# Reading an antibody interface with a truncated hemoglobin

The target is a group 1 truncated hemoglobin from Gammaproteobacteria.

Target sequence: MNRLLMNSFLLAALLMLPGQANARSDSLYQDLGGTAGIEQLVEDLLFNVADDRRIRHHFMDIDIGRLHEKLSEQICELAGGPCVYTGDDMVKSHTGMGVTRADFNALVEALQVAMDDNGVSVSAQNRLLALLAPMHHEIVGL

Starting antibody Fv, with heavy (HC) and light (LC) chains each numbered sequentially: VH: QVQLVQSGAEVKKPGASVKVSCKAFGYTSKVLYIHWVRQAPGQGLEWVGWIIPPFGITNYAQKFQGRVTMTRDTSISTAYMELSRLRSDDTAVYYCARNKVSTKYLDIWGQGTMVTVSS VL: DIQMTQSPSSVSASVGDRVTIACRASESISNVLNWYQQRPGKAPQLLIYAASKAHSGVPSRFSGSGSGTDFTLTINSLQPEDFATYYCQQGYSDPLTFGGGTKLEIK

Co-folded model of the target and the binder:
């Protein structure tokens, strides 16, 4: 879990309720298309990132397959799905990258395009973005 | 649905090079991984390598290191495999195939390109 | 490299028969084992992924099982269109490797 050491209240809540989140039929996880839908969404996100000259450089020297796996786990877990994030916390993962506020905004734009292309409802998009918003403090400026 | 269409059959002399293309057709799907797999006549399947077209990153089987180059042109959704210093035992059908990342299964295959190397 | 050993190399069977094909990995690959069907002159087609999950459109007579090093493809009640060559493939680590194939022939 990239967030093992981040916001303790959010992390503790996720760890204290394993497996229960994946039972909800109206969950964000279901609205994103479950595991398969999230994997496709992340694939499309990474494609959009590769085409974005503002941010692609952050991704050129990393294992893209591992990134796909870890982002899929993260989004799945945040959305209340059955997945467990097994990567580094957000601070550790982004230390030394020099991610700016503008870079973070570009990443959000790329994600929104991917969600649109995958038919994710505006309501579901807004819910996912709300869950990702706190990570701004853990990524930008490191 | 994504469809992969490959370039036509090639006949080459030993020592030459061949470049096979693999064009992706599809409405909204993008292809993150393209694998190349070959099959000599009457033989099994042999993995050559993969490319991640959006980034241009590659990984080749050790057997082909130094002789294979995989490239792409994302503006036309096309991946390429070039094999140099051809030998008669490179005679095979060369397939491109798409990877679903979570379990590295190849769910969409091109029709194959026969490459014949004869003296 | 992870070697994949497939058995038998060929099998003769009749329509309606049940056929089992075995695949063994040289080291544990968890459940990351895929099965392909290849008809003569055609590209391989995915049948089973993650050891046991059927790909879209695959008839229910095809099933996969196993984990670790030992895996099985089972075809219940063979149909005429099932006479083809079958390959297993591990996706656990690069290089991706395939079994040697099992040719299923009409008896």
């Amino acid at each position: 879990m990239n967030r093992l050491l981040m916001n303790s209240f959010l992390l503790a809540a996720l760890l204290m309720l394993p497996g229960q989140a994946n039972a909800r039929s109206d969950s964000l996880y279901q609205d994103l298309g479950g595991t398969a839908g999230i994997e496709q969404l992340v694939e499309d996100l990474l494609f959009n990132v590769a085409d974005d000259r503002r941010i692609r450089h952050h991704f050129m020297d990393i294992d893209i397959g591992r990134l796909h796996e870890k982002l899929s786990e993260q989004i799945c877990e945040l959305a209340g799905g059955p997945c467990v994030y097994t990567g580094d916390d957000m601070v550790k993962s982004h230390t030394g990258m020099g991610v700016t506020r503008a870079d973070f905004n570009a990443l959000v734009e790329a994600l929104q395009v991917a969600m649109d292309d995958n038919g994710v409802s505006v309501s579901a998009q807004n819910r996912l973005l709300a869950l990702l918003a706190p990570m701004h403090h853990e990524i930008v400026g490191l | 649905q994504v469809q992969l269409v490959q370039s036509g059959a090639e006949v080459k002399k030993p020592g030459a090079s061949v470049k096979v293309s693999c064009k992706a057709f599809g409405y909204t799907s993008k292809v993150l991984y393209i694998h190349w797999v070959r099959q000599a006549p009457g033989q099994g399947l042999e993995w050559v390598g993969w490319i991640i077209p959006p980034f241009g990153i590659t990984n080749y089987a050790q057997k082909f290191q130094g002789r294979v180059t995989m490239t792409r042109d994302t503006s036309i959704s096309t991946a390429y495999m070039e094999l140099s210093r051809l030998r008669s035992d490179d005679t095979a059908v060369y397939y491109c195939a798409r990877n679903k990342v979570s379990t590295k299964y190849l769910d969409i295959w091109g029709q194959g390109t026969m490459v014949t190397v004869s003296s | 490299d992870i070697q994949m050993t497939q058995s038998p190399s060929s099998v003769s069977a009749s329509v309606g028969d049940r056929v089992t094909i075995a695949c063994r990995a040289s080291e544990s690959i968890s459940n990351v084992l895929n099965w392909y069907q290849q008809r003569p002159g055609k590209a391989p087609q995915l049948l089973i992924y993650a050891a046991s999950k059927a790909h879209s459109g695959v008839p229910s007579r095809f099933s996969g099982s196993g984990s670790g090093t030992d895996f099985t493809l089972t075809i219940n009640s063979l149909q005429p269109e099932d006479f083809a060559t079958y390959y297993c493939q591990q996706g656990y680590s690069d290089p991706l490797t395939f079994g040697g194939g099992t040719k299923l022939e009409i008896k």

All structures and binding outcomes here come from computation, not measurement.

## CDR-H1 and CDR-H3

Problem: HC Val31, in CDR-H1, only grazes target Glu43 and Phe47. Would V31R be a gain or a loss for binding?

Solution: A large predicted loss. The design has no reliable modelled pose, so the cause is uncertain, but long, charged arginine may not fit where valine does. The starting antibody remains the template, the best design so far and the base for the next mutation.

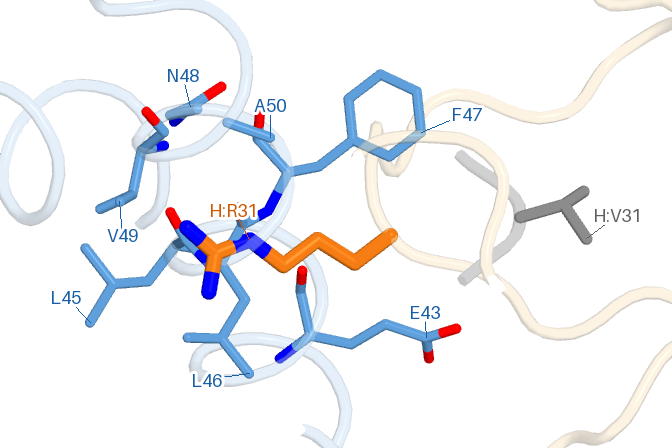
HC V31R laid onto the template's pose, with the old side chain gray, the new one orange and target residues, including Glu43 and Phe47, blue. Throughout, dashed lines are the polar contacts of just the one model drawn; some don't hold up in repeat predictions, and the text doesn't count them.

Problem: HC Ser102, in CDR-H3, hydrogen-bonds to target Glu39. Is S102G worth synthesizing if the goal is tighter binding?

Solution: Likely yes, as predicted binding improves. Gly102 gives up the hydrogen bond and just brushes target His68, while HC Leu32 gains contact with target Phe47. A smaller, more flexible residue may let the loops settle better. S102G joins the template.

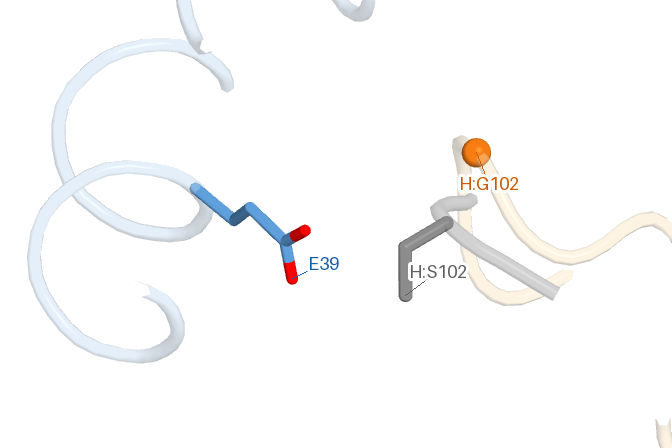
HC S102G with target Glu39.

Problem: HC Tyr33 rests against target Gly65 and hydrogen-bonds to its backbone. Would Y33D bind better or worse than the template?

Solution: Far worse, by prediction, and no dependable pose emerges. Glycine leaves its backbone accessible to a flat ring, and aspartate is probably too short to reproduce tyrosine's packing and hydrogen bond.

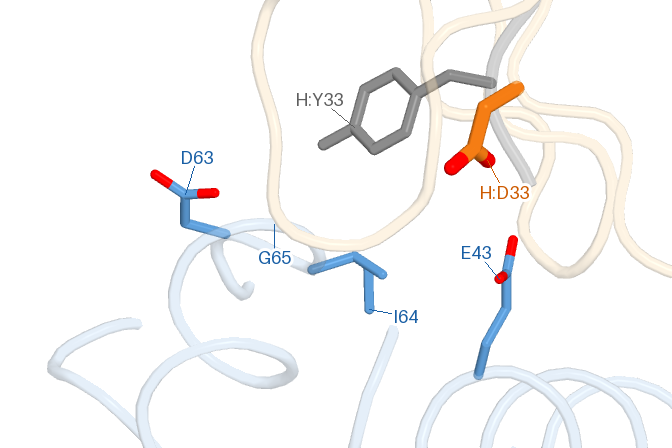
HC Y33D laid onto the template's pose, near target Asp63, Ile64 and Gly65.

## Around target Phe47 and Ile64

Problem: HC Phe55, in CDR-H2, nestles against target Ala50, Phe59 and Ile64. If F55W were built, would it beat the template?

Solution: Probably not; it is predicted to fall far short. Its placement is uncertain. Tryptophan keeps the aromatic character, but its double ring may be too bulky for this hydrophobic patch.

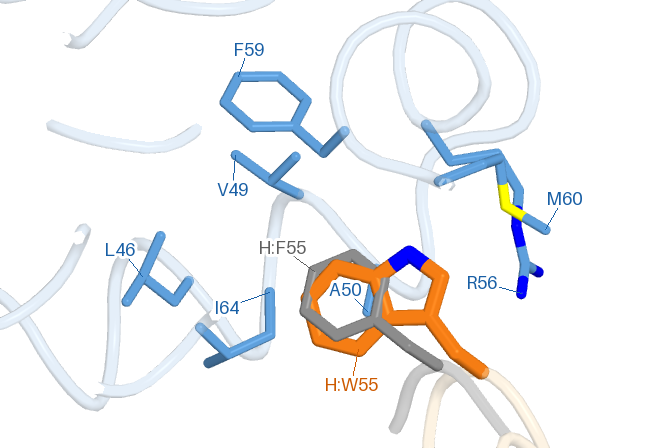
HC F55W among target Ala50, Phe59 and Ile64.

Problem: HC Lys30 lies against target Phe47. If the template acquires K30Y, which way does binding move?

Solution: Downward, the prediction says. Pairing tyrosine with phenylalanine sounds attractive, yet no convincing complex results. A rigid ring may suit this spot less well than lysine's flexible, positively charged chain, with target Asp44 nearby.

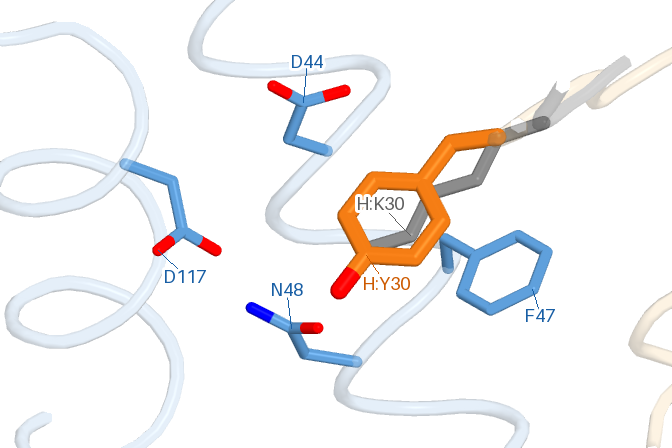
HC K30Y with target Asp44, Phe47 and Asn48.

Problem: HC Leu32 touches target Glu43, Leu46, Phe47 and Ile64. Would L32N be a gain or a loss?

Solution: A large predicted gain. Asn32 makes no lasting target contact itself, but HC Lys30 now presses against target Asp44, forms a salt bridge with it, and hydrogen-bonds through its own backbone to target Glu43. Replacing leucine plausibly lets CDR-H1 sit more favorably along the helix, so even a residue rich in contacts may hold its neighbors back. L32N joins S102G in the template.

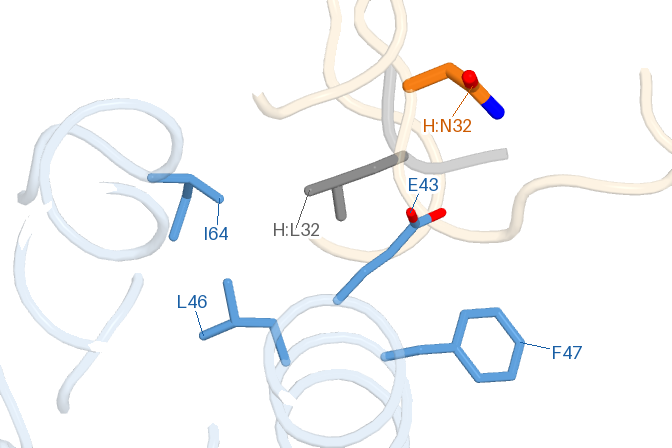
HC L32N with target Glu43, Leu46, Phe47 and Ile64.

## CDR-L2 and the heavy-chain contacts

Problem: LC Ala54, in CDR-L2, has no consistent contact with the target. Is A54L worth making for tighter binding?

Solution: Probably not; predicted binding looks unchanged. Leucine does not engage the target either, so its extra hydrophobic surface presumably goes unused. The template keeps alanine.

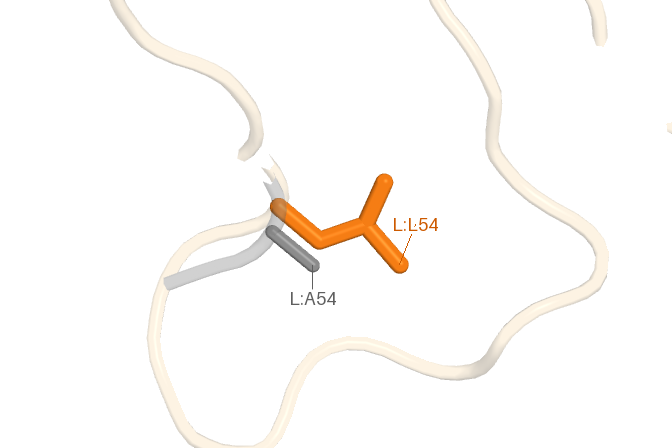
LC A54L, with no target residue close enough to draw.

Problem: HC Val101, in CDR-H3, leans on target Glu43 and His68. Would V101L bind better or worse than the template?

Solution: Neither; the two are predicted to be about the same. Leucine keeps both contacts and reaches target Ile64, while HC Val31 loses its contact with target Leu46. These changes may cancel out, and valine stays.

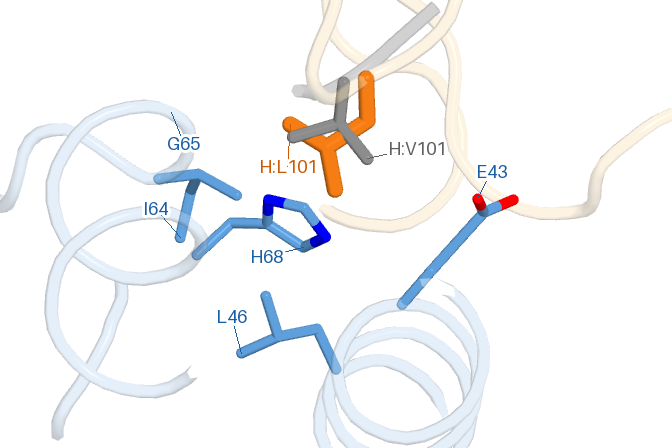
HC V101L with target Glu43, Ile64 and His68.

Problem: HC Pro54 sits against target Phe47, and its backbone hydrogen-bonds to target Arg56. Assuming P54D were built, would it beat the template?

Solution: Probably not; computed binding is far weaker. Aspartate still touches Phe47, but the hydrogen bond disappears, and HC Phe55 loses contact with target Leu46 and Met60. Proline's rigid ring likely shapes the loop that presents Phe55, and a carboxylate is a poor partner for a nonpolar ring.

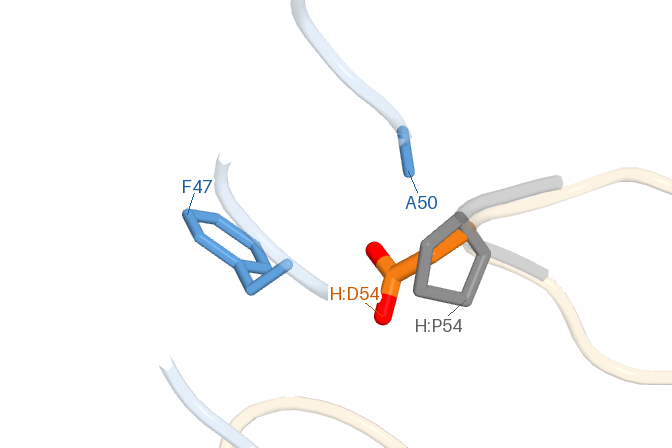
HC P54D with target Phe47 and Ala50.

Problem: HC Gly102 makes only glancing contact with target His68. If the template acquires G102Y, which way does binding move?

Solution: Sharply downward in the prediction, with no trustworthy pose. Glycine outperforms both serine and tyrosine here, which suggests that the loop needs either very little bulk or glycine's backbone freedom.

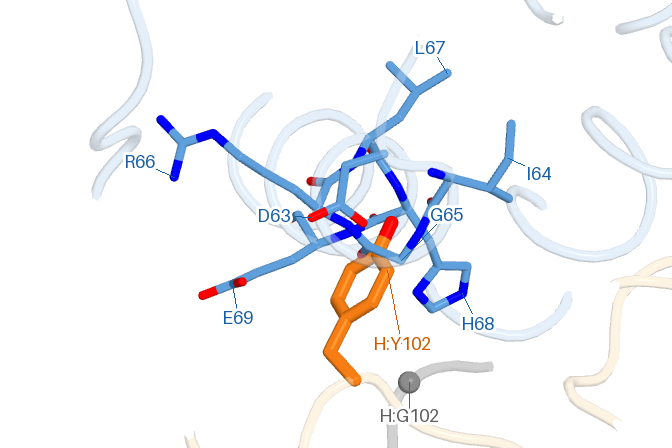
HC G102Y laid onto the template's pose, near target Gly65, His68 and Glu69.

## CDR-H2 and CDR-H1

Problem: In the current template, HC Phe55 contacts target Leu46, Ala50, Phe59, Met60 and Ile64, and its backbone hydrogen-bonds to target Arg56. Would F55I be a gain or a loss?

Solution: A large loss is expected, and the design cannot be placed reliably. Isoleucine is hydrophobic, but its short, branched shape probably cannot cover the patch as a flat ring does. Since tryptophan also fares badly, this site seems to select for size and shape as well as hydrophobicity.

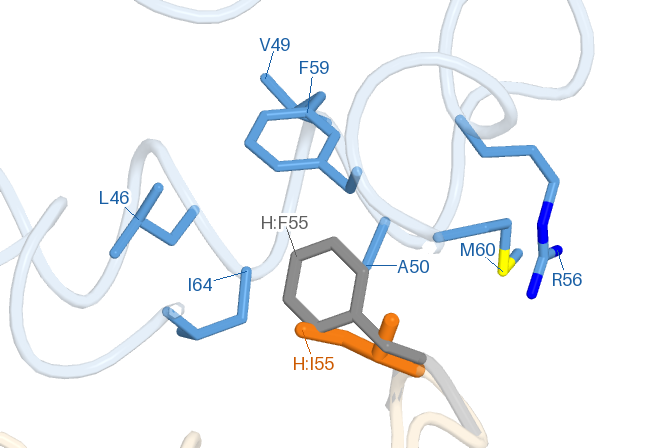
HC F55I among target Leu46, Ala50, Phe59, Met60 and Ile64.

Problem: HC Ile52 meets target Ile64. Is I52L worth synthesizing for tighter binding?

Solution: Probably not; modelled binding is about level. Leucine preserves the Ile64 contact, which may be all this position needs. Nearby, HC Pro54 loses its hydrogen bond to target Arg56, HC Phe55 parts from target Leu46, and HC Ile57 parts from target Ile64. The contacts do not explain why these losses cost so little. The template retains isoleucine.

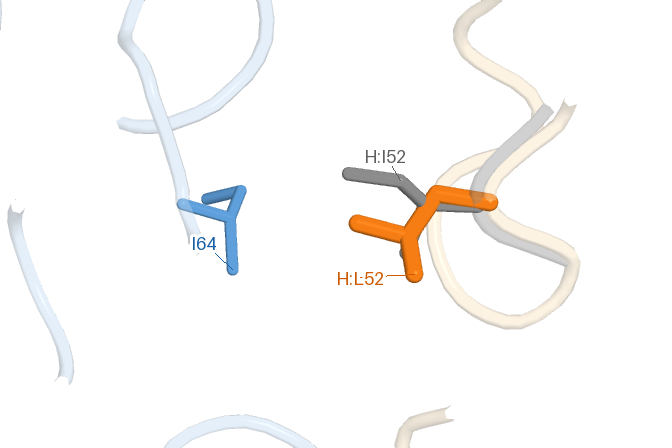
HC I52L with target Ile64.

Problem: HC Tyr33 still covers target Gly65 and hydrogen-bonds to its backbone. Would Y33R bind better or worse than the template?

Solution: Much worse, according to the prediction, and its pose is unresolved. Arginine has reach and can donate hydrogen bonds, yet it falls short just as aspartate does. The likely preference is for an uncharged aromatic ring with a well-placed hydroxyl.

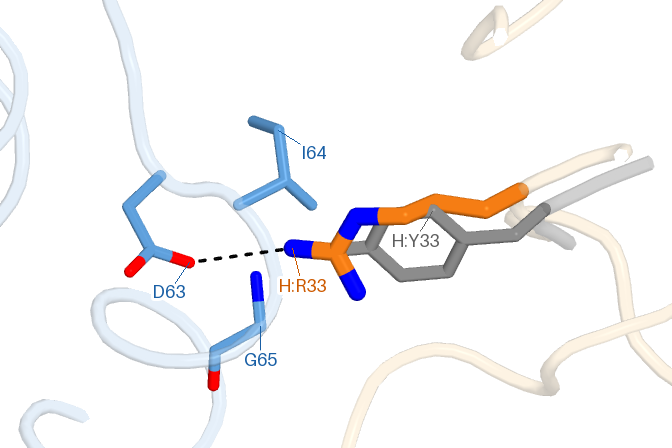
HC Y33R with target Asp63, Ile64 and Gly65.

Problem: HC Lys30 lies along target Asp44 and Phe47, with a salt bridge to Asp44 and a hydrogen bond from its backbone to target Glu43. Were K30W built, would it beat the template?

Solution: Very unlikely; predicted binding drops steeply, and no clear pose is found. Tryptophan cannot form the salt bridge. Tyrosine also loses in a template that lacks that bridge, so ring bulk probably matters alongside charge.

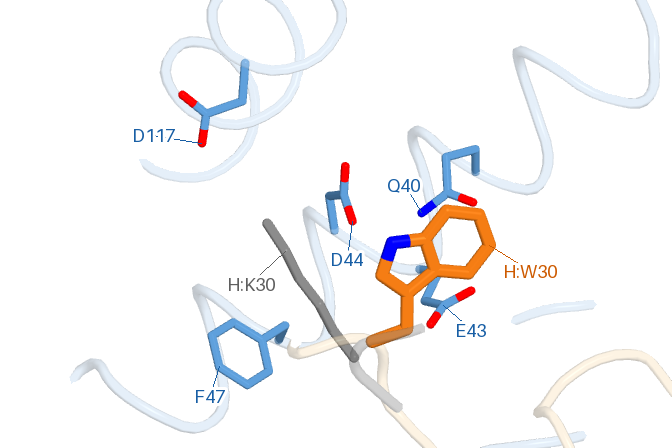
HC K30W laid onto the template's pose, near target Glu43, Asp44 and Phe47.

## The whole interface

The best design carries HC L32N and HC S102G. It is predicted to bind far better than the starting antibody, and its interface is modelled with confidence.

Final sequence: VH: QVQLVQSGAEVKKPGASVKVSCKAFGYTSKVNYIHWVRQAPGQGLEWVGWIIPPFGITNYAQKFQGRVTMTRDTSISTAYMELSRLRSDDTAVYYCARNKVGTKYLDIWGQGTMVTVSS VL: DIQMTQSPSSVSASVGDRVTIACRASESISNVLNWYQQRPGKAPQLLIYAASKAHSGVPSRFSGSGSGTDFTLTINSLQPEDFATYYCQQGYSDPLTFGGGTKLEIK

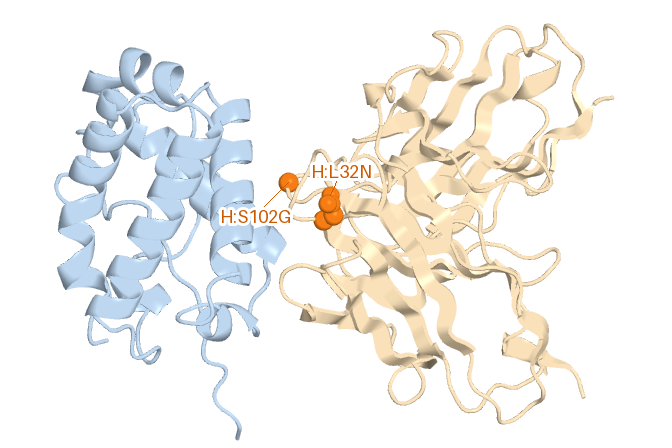
The final complex, with the target pale blue, the antibody pale orange and the side chains that differ from the start as orange spheres.

The predictions favor a binder whose heavy chain combines fitted hydrophobic packing with charge pairing. In CDR-H2, they favor phenylalanine at HC 55 for the patch formed by target Leu46, Ala50, Phe59, Met60 and Ile64, with proline at HC 54 against target Phe47. In CDR-H1, they favor flexible, positive lysine at HC 30 for target Asp44, compact valine at HC 31 against the same helix, and tyrosine at HC 33 over target Gly65. HC Lys100 also forms a salt bridge with target Glu43, and HC Ile57 touches target Met60 and Ile64, though no mutation tests either.

Two positions appear to help by leaving room for others: asparagine is favored over leucine at HC 32, and glycine over serine or tyrosine at HC 102. Leucine is tolerated at HC 52, HC 101 and LC 54, with no predicted benefit. The changes to avoid, on these predictions, are aromatic rings at HC 30 or 102, arginine at HC 31 or 33, aspartate at HC 33 or 54, and a larger ring or branched aliphatic side chain at HC 55.